A phenylalanine, the only aromatic residue in a largely helical site rich in acidic side chains, marked the binding surface of the target, a Nif11 domain-containing protein from Bifidobacterium. Its partner was an 88-residue minibinder. All structures and outcomes here were computed from predicted complexes, and none was measured experimentally.

Target sequence: MDVKALADKLRKVTTISEVIEVAKENGVDLNLEQADMMLSDLFQAESEAAELNGETVEQVVEKYFNK

Starting binder: SKFAELQRNMTPEQRAEQKEMWGILKAMLRDVFGLYMRQGTVTQADLDRIADESYKKLMGIVKFPELKPMYEYLFDKMREMIRKDYVQ

Predicted structure:
Amino acid sequence: MDVKALADKLRKVTTISEVIEVAKENGVDLNLEQADMMLSDLFQAESEAAELNGETVEQVVEKYFNK
Amino acid sequence: SKFAELQRNMTPEQRAEQKEMWGILKAMLRDVFGLYMRQGTVTQADLDRIADESYKKLMGIVKFPELKPMYEYLFDKMREMIRKDYVQ
């Protein structure tokens, strides 16, 4: 799994359906609750200078896609 | 990010407030998700009610007024993301 390429792709999504689609393309089945939580985590990661406060987009990808 | 310079220069106390803000925004999403799971739909009126309650909570935690424009922007963005995913 190329986390950096996936993070770049996920920086462009804004809906639960898009998150589920990207996950499915990468062999991960997210239910609605998981995709909802992931989308909110992605939004936070993109909105913060995450190196100072919390998760980066790459870390969010690893959390949900790398079991 | 639109607020990257602000975020780079925040004090630890301002960062703690931003963390509380994210808790409120994420709780708003969880409230909408929970409503959707209970009734199968979310109307614009449902979202307006939940968002109003969340906005009041958000304004109640503001100790650093210089952060308020960022909070309002992020609140509005989260509300619109929720509308797109949930509101019929």
């Amino acid at each position: 799994m190329d986390v950096k390429a996936l993070a770049d792709k996920l920086r462009k999504v804004t809906t639960i359906s898009e998150v589920i689609e990207v996950a499915k393309e990468n062999g991960v089945d997210l239910n609605l609750e998981q995709a909802d939580m992931m989308l909110s985590d992605l939004f936070q990661a993109e909105s913060e200078a995450a190196e100072l406060n919390g998760e980066t987009v790459e870390q969010v990808v690893e959390k949900y896609f790398n079991k | 990010s639109k607020f990257a310079e602000l975020q780079r220069n925040m004090t630890p106390e301002q960062r703690a407030e931003q963390k509380e803000m994210w808790g409120i925004l994420k709780a708003m999403l969880r409230d909408v998700f929970g409503l959707y799971m209970r009734q199968g739909t979310v109307t614009q009126a449902d979202l307006d009610r939940i968002a109003d309650e969340s906005y009041k909570k958000l304004m109640g935690i503001v100790k650093f007024p210089e952060l308020k424009p960022m909070y309002e922007y992020l609140f509005d963005k989260m509300r619109e993301m929720i509308r797109k995913d949930y509101v019929q």

At the start, binder W22, K77, M78 and M81 surrounded that phenylalanine, target F43. Binder helix 2 ran along the target from E48 to L32, helix 1 reached S47 to L52, and the end of helix 4 met T14 to I16. Each candidate was made from, and compared with, the baseline, the best design up to that point.

F33H sharply lowered predicted affinity. Binder F33 had rested against target L32 and E33, and with histidine the complex could not be placed reliably. The smaller, more polar ring probably suited this contact poorly.

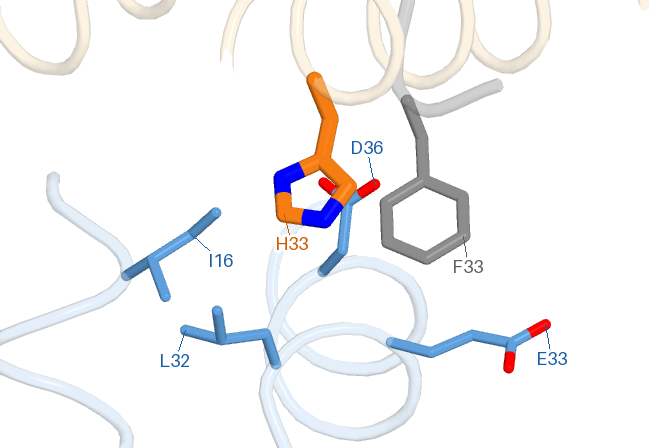
F33H beside target I16, L32, E33 and D36, with the old side chain gray, the new one orange and target residues blue. Each close-up shows one of several predicted models, with close polar atoms joined by dashes; the text follows the consensus of the predictions, so the two can differ.

With Q7V+I82L, the modelled interface deteriorated greatly. Binder Q7 had hydrogen-bonded to the backbone of target S47 and A49, which a valine side chain cannot do, and V7 only grazed A49 and L52. Position 82 had no stable target contact either way, so Q7V was the likelier cause, though it was not tested alone.

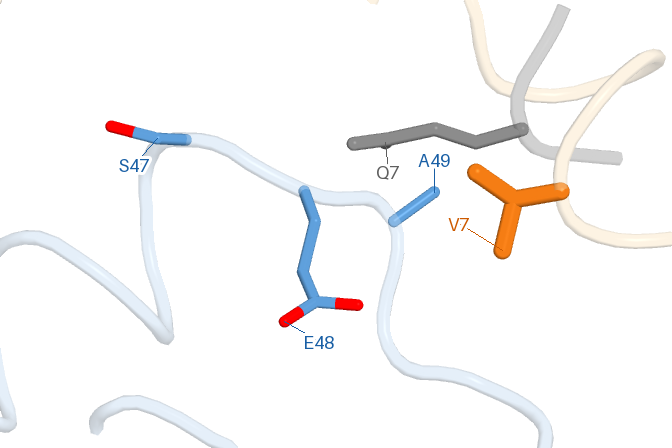
Q7V near target S47, E48 and A49.

Predicted affinity was also far lower for Q7N+K26T. The shorter N7 touched target A49 without making glutamine's backbone hydrogen bonds. Binder K26 had formed a salt bridge with target D41 and a hydrogen bond with Q44, whereas T26 merely brushed S40. Either loss could have been responsible.

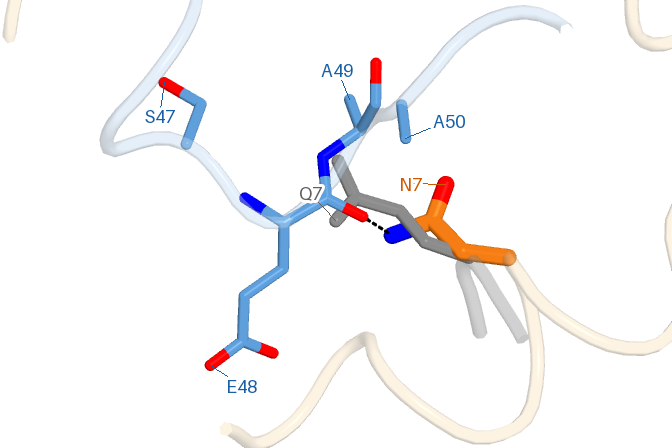
Q7N alongside target S47, E48, A49 and A50.

L74M gave lower predicted affinity. Binder L74 had lightly touched target F43 and S47, and methionine packed against S47. The contacts did not explain the decline.

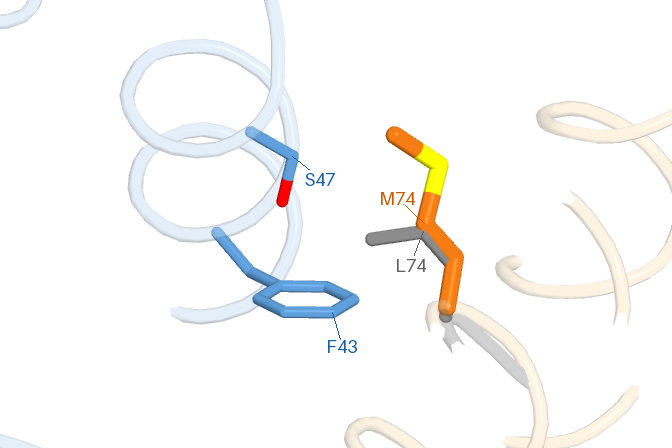
L74M with target F43 and S47.

F33S caused a large deterioration of the modelled interface. Serine gained a hydrogen bond to target D36 but gave up the ring's packing on L32 and E33. As with histidine, a polar group apparently could not replace a broad nonpolar surface.

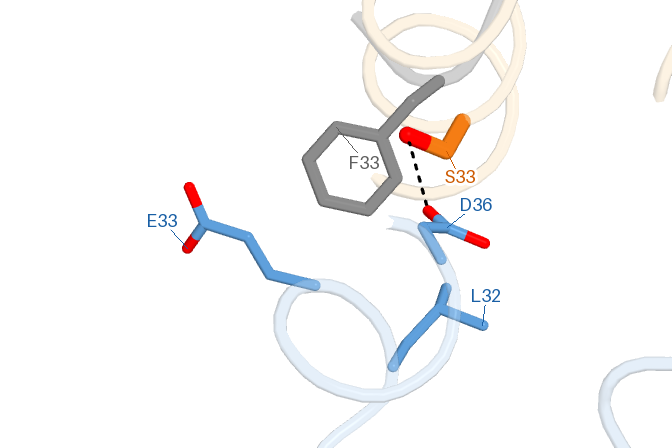
F33S facing target L32, E33 and D36.

L29E raised predicted affinity and became the baseline. Like leucine, binder E29 packed against target D36, although this brought two negative charges together. Binder R30 gained contact with target M37, and E29 also hydrogen-bonded to target S40 when modelled as the baseline. A long polar side chain may have suited this polar spot enough to offset the repulsion.

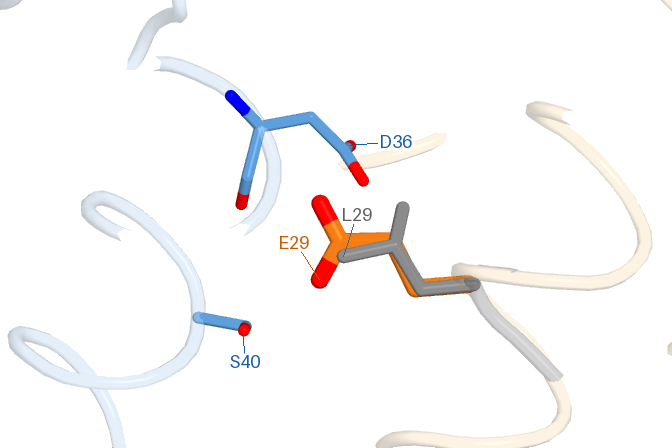
L29E next to target D36 and S40.

For K26H, predicted affinity fell steeply, and no dependable binding arrangement emerged. Histidine is shorter than lysine and mostly neutral, so it probably could not sustain the links to target D41 and Q44. This agreed with the earlier candidate containing threonine there.

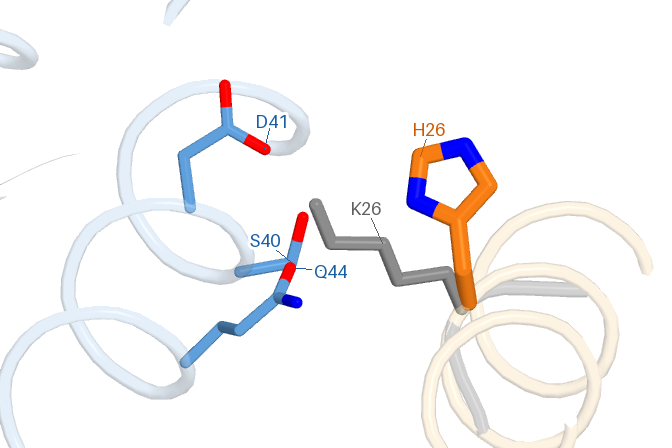
K26H, overlaid on the earlier design's pose, with target S40, D41 and Q44.

The modelled interface improved with R15L+Y36H, and both changes were carried forward. Binder R15 had only skimmed target E51 in the baseline, and L15 instead skimmed L52, a plausible nonpolar partner. Binder H36 kept little of tyrosine's contact with target L32, while Q7 gained packing on L52. These small shifts did not establish which change helped.

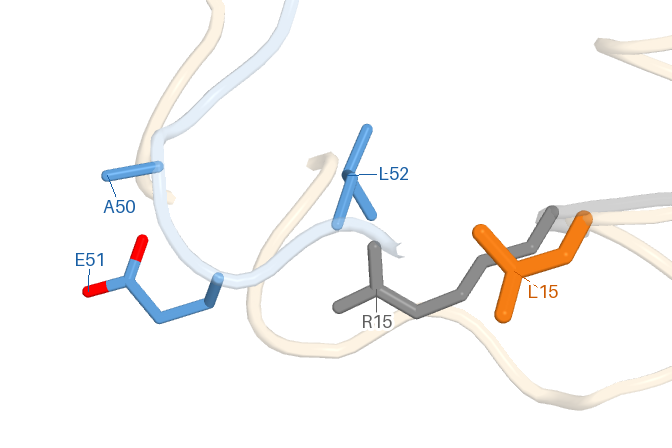
R15L near target A50, E51 and L52.

W22L+F33M left predicted affinity much lower, with no reliable placement of the binder. Binder W22 had spanned target F43, Q44, S47 and E48 and hydrogen-bonded to E48. Leucine offers neither that breadth nor a donor, but the ring of F33 was removed too, so the effects could not be separated.

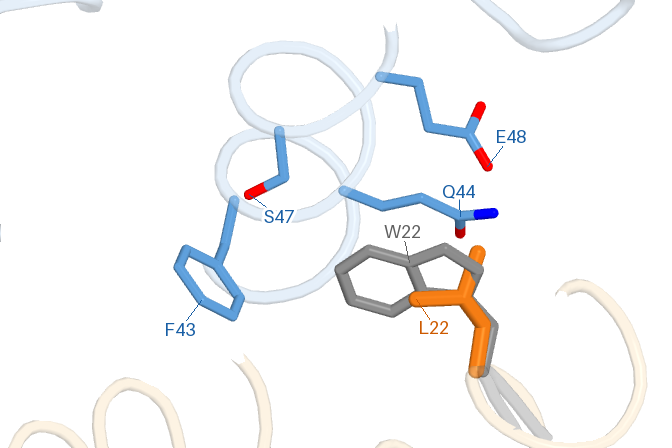
W22L, superimposed on the earlier design's pose, with target F43, Q44, S47 and E48.

Y86F lowered predicted affinity. The binder's ring still packed on target I16, but the hydrogen bond to D36 disappeared with the hydroxyl. Although binder F33 and M37 gained contacts and others were lost elsewhere, the result suggested that this bond mattered.

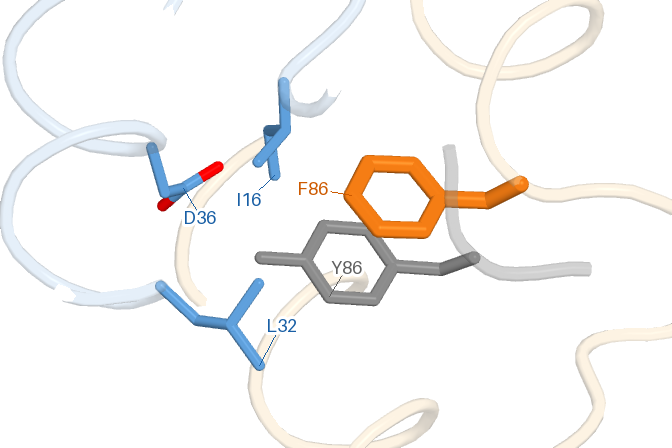
Y86F among target I16, L32 and D36.

The modelled interface likewise deteriorated with Y86N. Asparagine, though polar, kept no consistent contact with the target. Tyrosine thus appeared to fit because it could both cover target I16 and reach D36.

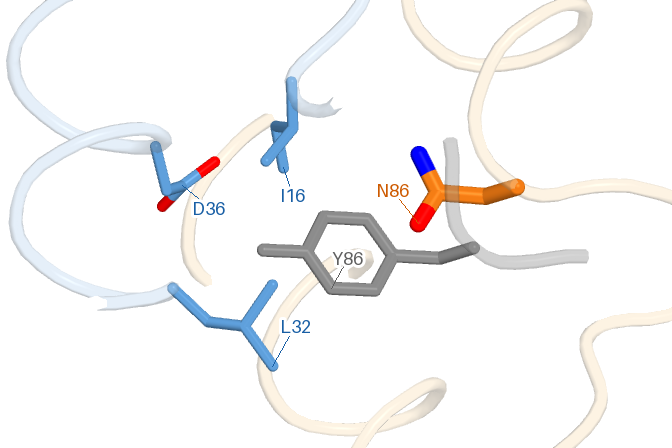
Y86N shown with target I16, L32 and D36.

R30K+K84A produced a large drop in predicted affinity. Binder R30 had formed a salt bridge with target E33 and lain against M37, and lysine retained neither contact despite its matching charge. Alanine also removed the hydrogen bond from binder K84 to target T14. Arginine's broader charged group may have mattered, but neither change was isolated.

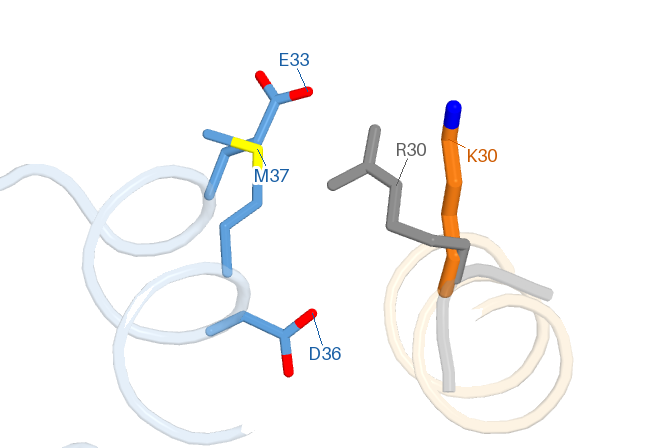
R30K opposite target E33, D36 and M37.

Under L74F+M81P, the modelled interface deteriorated severely. Binder F74 reached target S47, E48 and A49, while Q7 and Q18 lost their contacts with E48. P81 kept methionine's contact with target F43 but not with L39. Proline may have distorted helix 4, or the new ring may have crowded its neighbours.

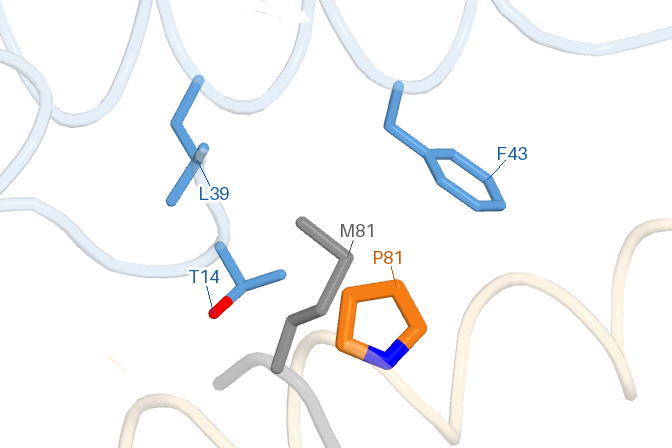
M81P with target T14, L39 and F43.

Predicted affinity was far lower with F33W+L74Y, which yielded no trustworthy complex. Both changes added bulk, one where binder F33 had met target L32 and E33, the other where L74 had lightly touched F43 and S47. Crowding at either site was possible.

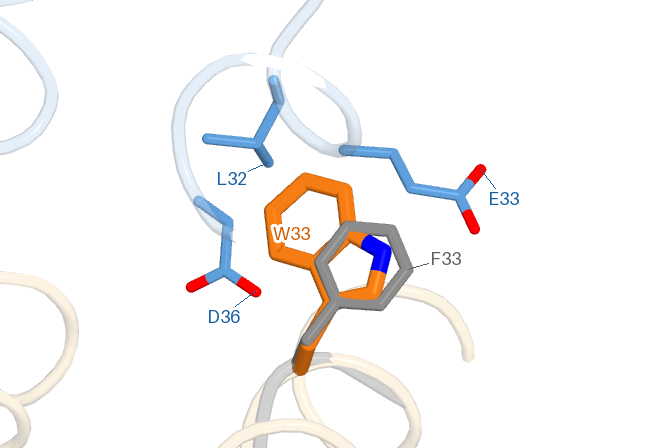
F33W, placed on the earlier design's pose, with target L32, E33 and D36.

F3Y+E29R gave higher predicted affinity and became the baseline. Binder R29 still packed on target D36, and a salt bridge replaced the like-charge pairing. Binder L15, F33 and L74 gained packing on target L52, D36 and F43, respectively. Position 3 had no lasting target contact before or after, making the charge reversal the likelier, though unproven, cause.

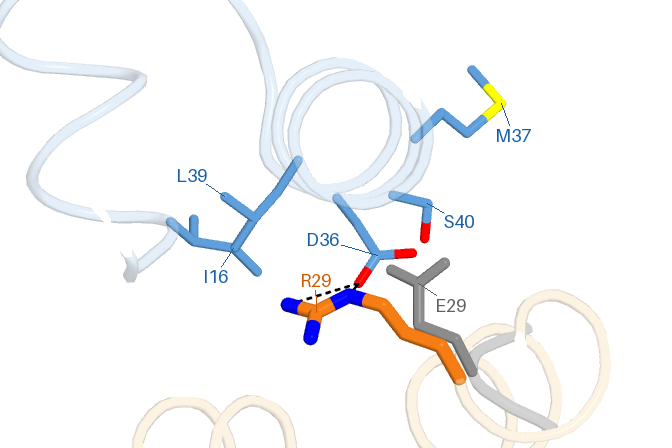
E29R amid target I16, D36, M37, L39 and S40.

With R29L+D85Y, predicted affinity dropped sharply and the binder's position became uncertain. Leucine could not keep the salt bridge to target D36. Binder D85 had packed on target T15 and I16 and hydrogen-bonded to the I16 backbone. Because the starting design had tolerated L29, the bulky Y85 probably contributed.

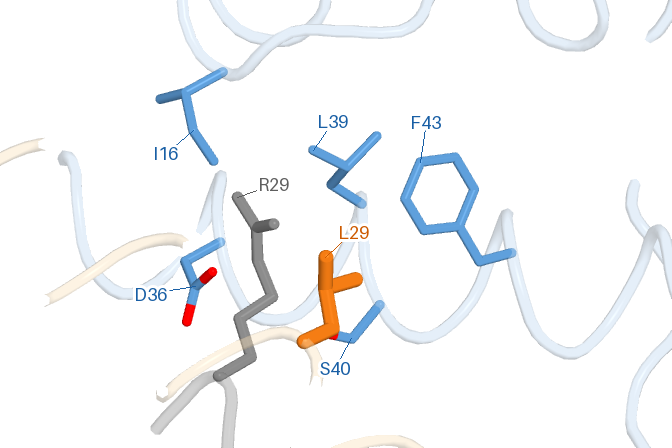
R29L, laid over the earlier design's pose, with target I16, D36, L39, S40 and F43.

The best design overall was the F3Y+E29R candidate, which differed from the start by F3Y+R15L+L29R+Y36H. Its predicted affinity was far higher than the start's, and its interface was modelled with confidence.

Final binder: SKYAELQRNMTPEQLAEQKEMWGILKAMRRDVFGLHMRQGTVTQADLDRIADESYKKLMGIVKFPELKPMYEYLFDKMREMIRKDYVQ

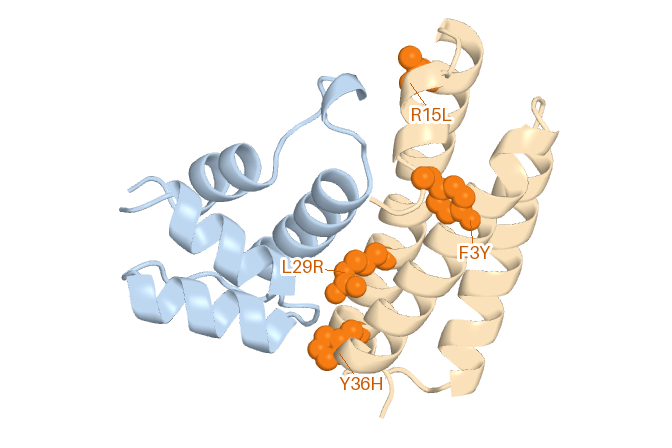
The final complex, with the target pale blue, the binder pale orange and side chains that differ from the start as orange spheres.

Overall, the predictions favored nonpolar packing bordered by long polar side chains. Target F43 was enclosed by binder W22, L74, K77, M78 and M81, and target L32 was best served by phenylalanine at binder position 33. The acidic helix face favored positive partners: binder K26 for target D41, R29 for D36, and R30 for E33 and D36. At one end, binder Q7 reached the backbone of target S47 and A49, and L15 covered L52. At the other, binder D85 bonded to the backbone of target I16, and Y86 linked I16 with D36.

The predictions disfavored polar replacements for binder F33, histidine for K26, loss of the Y86 hydroxyl and methionine for L74. On the weaker evidence of paired changes, they also argued against shortening Q7, shrinking W22, replacing R30 or K84, adding bulky rings at 33, 74 or 85, and placing proline in helix 4.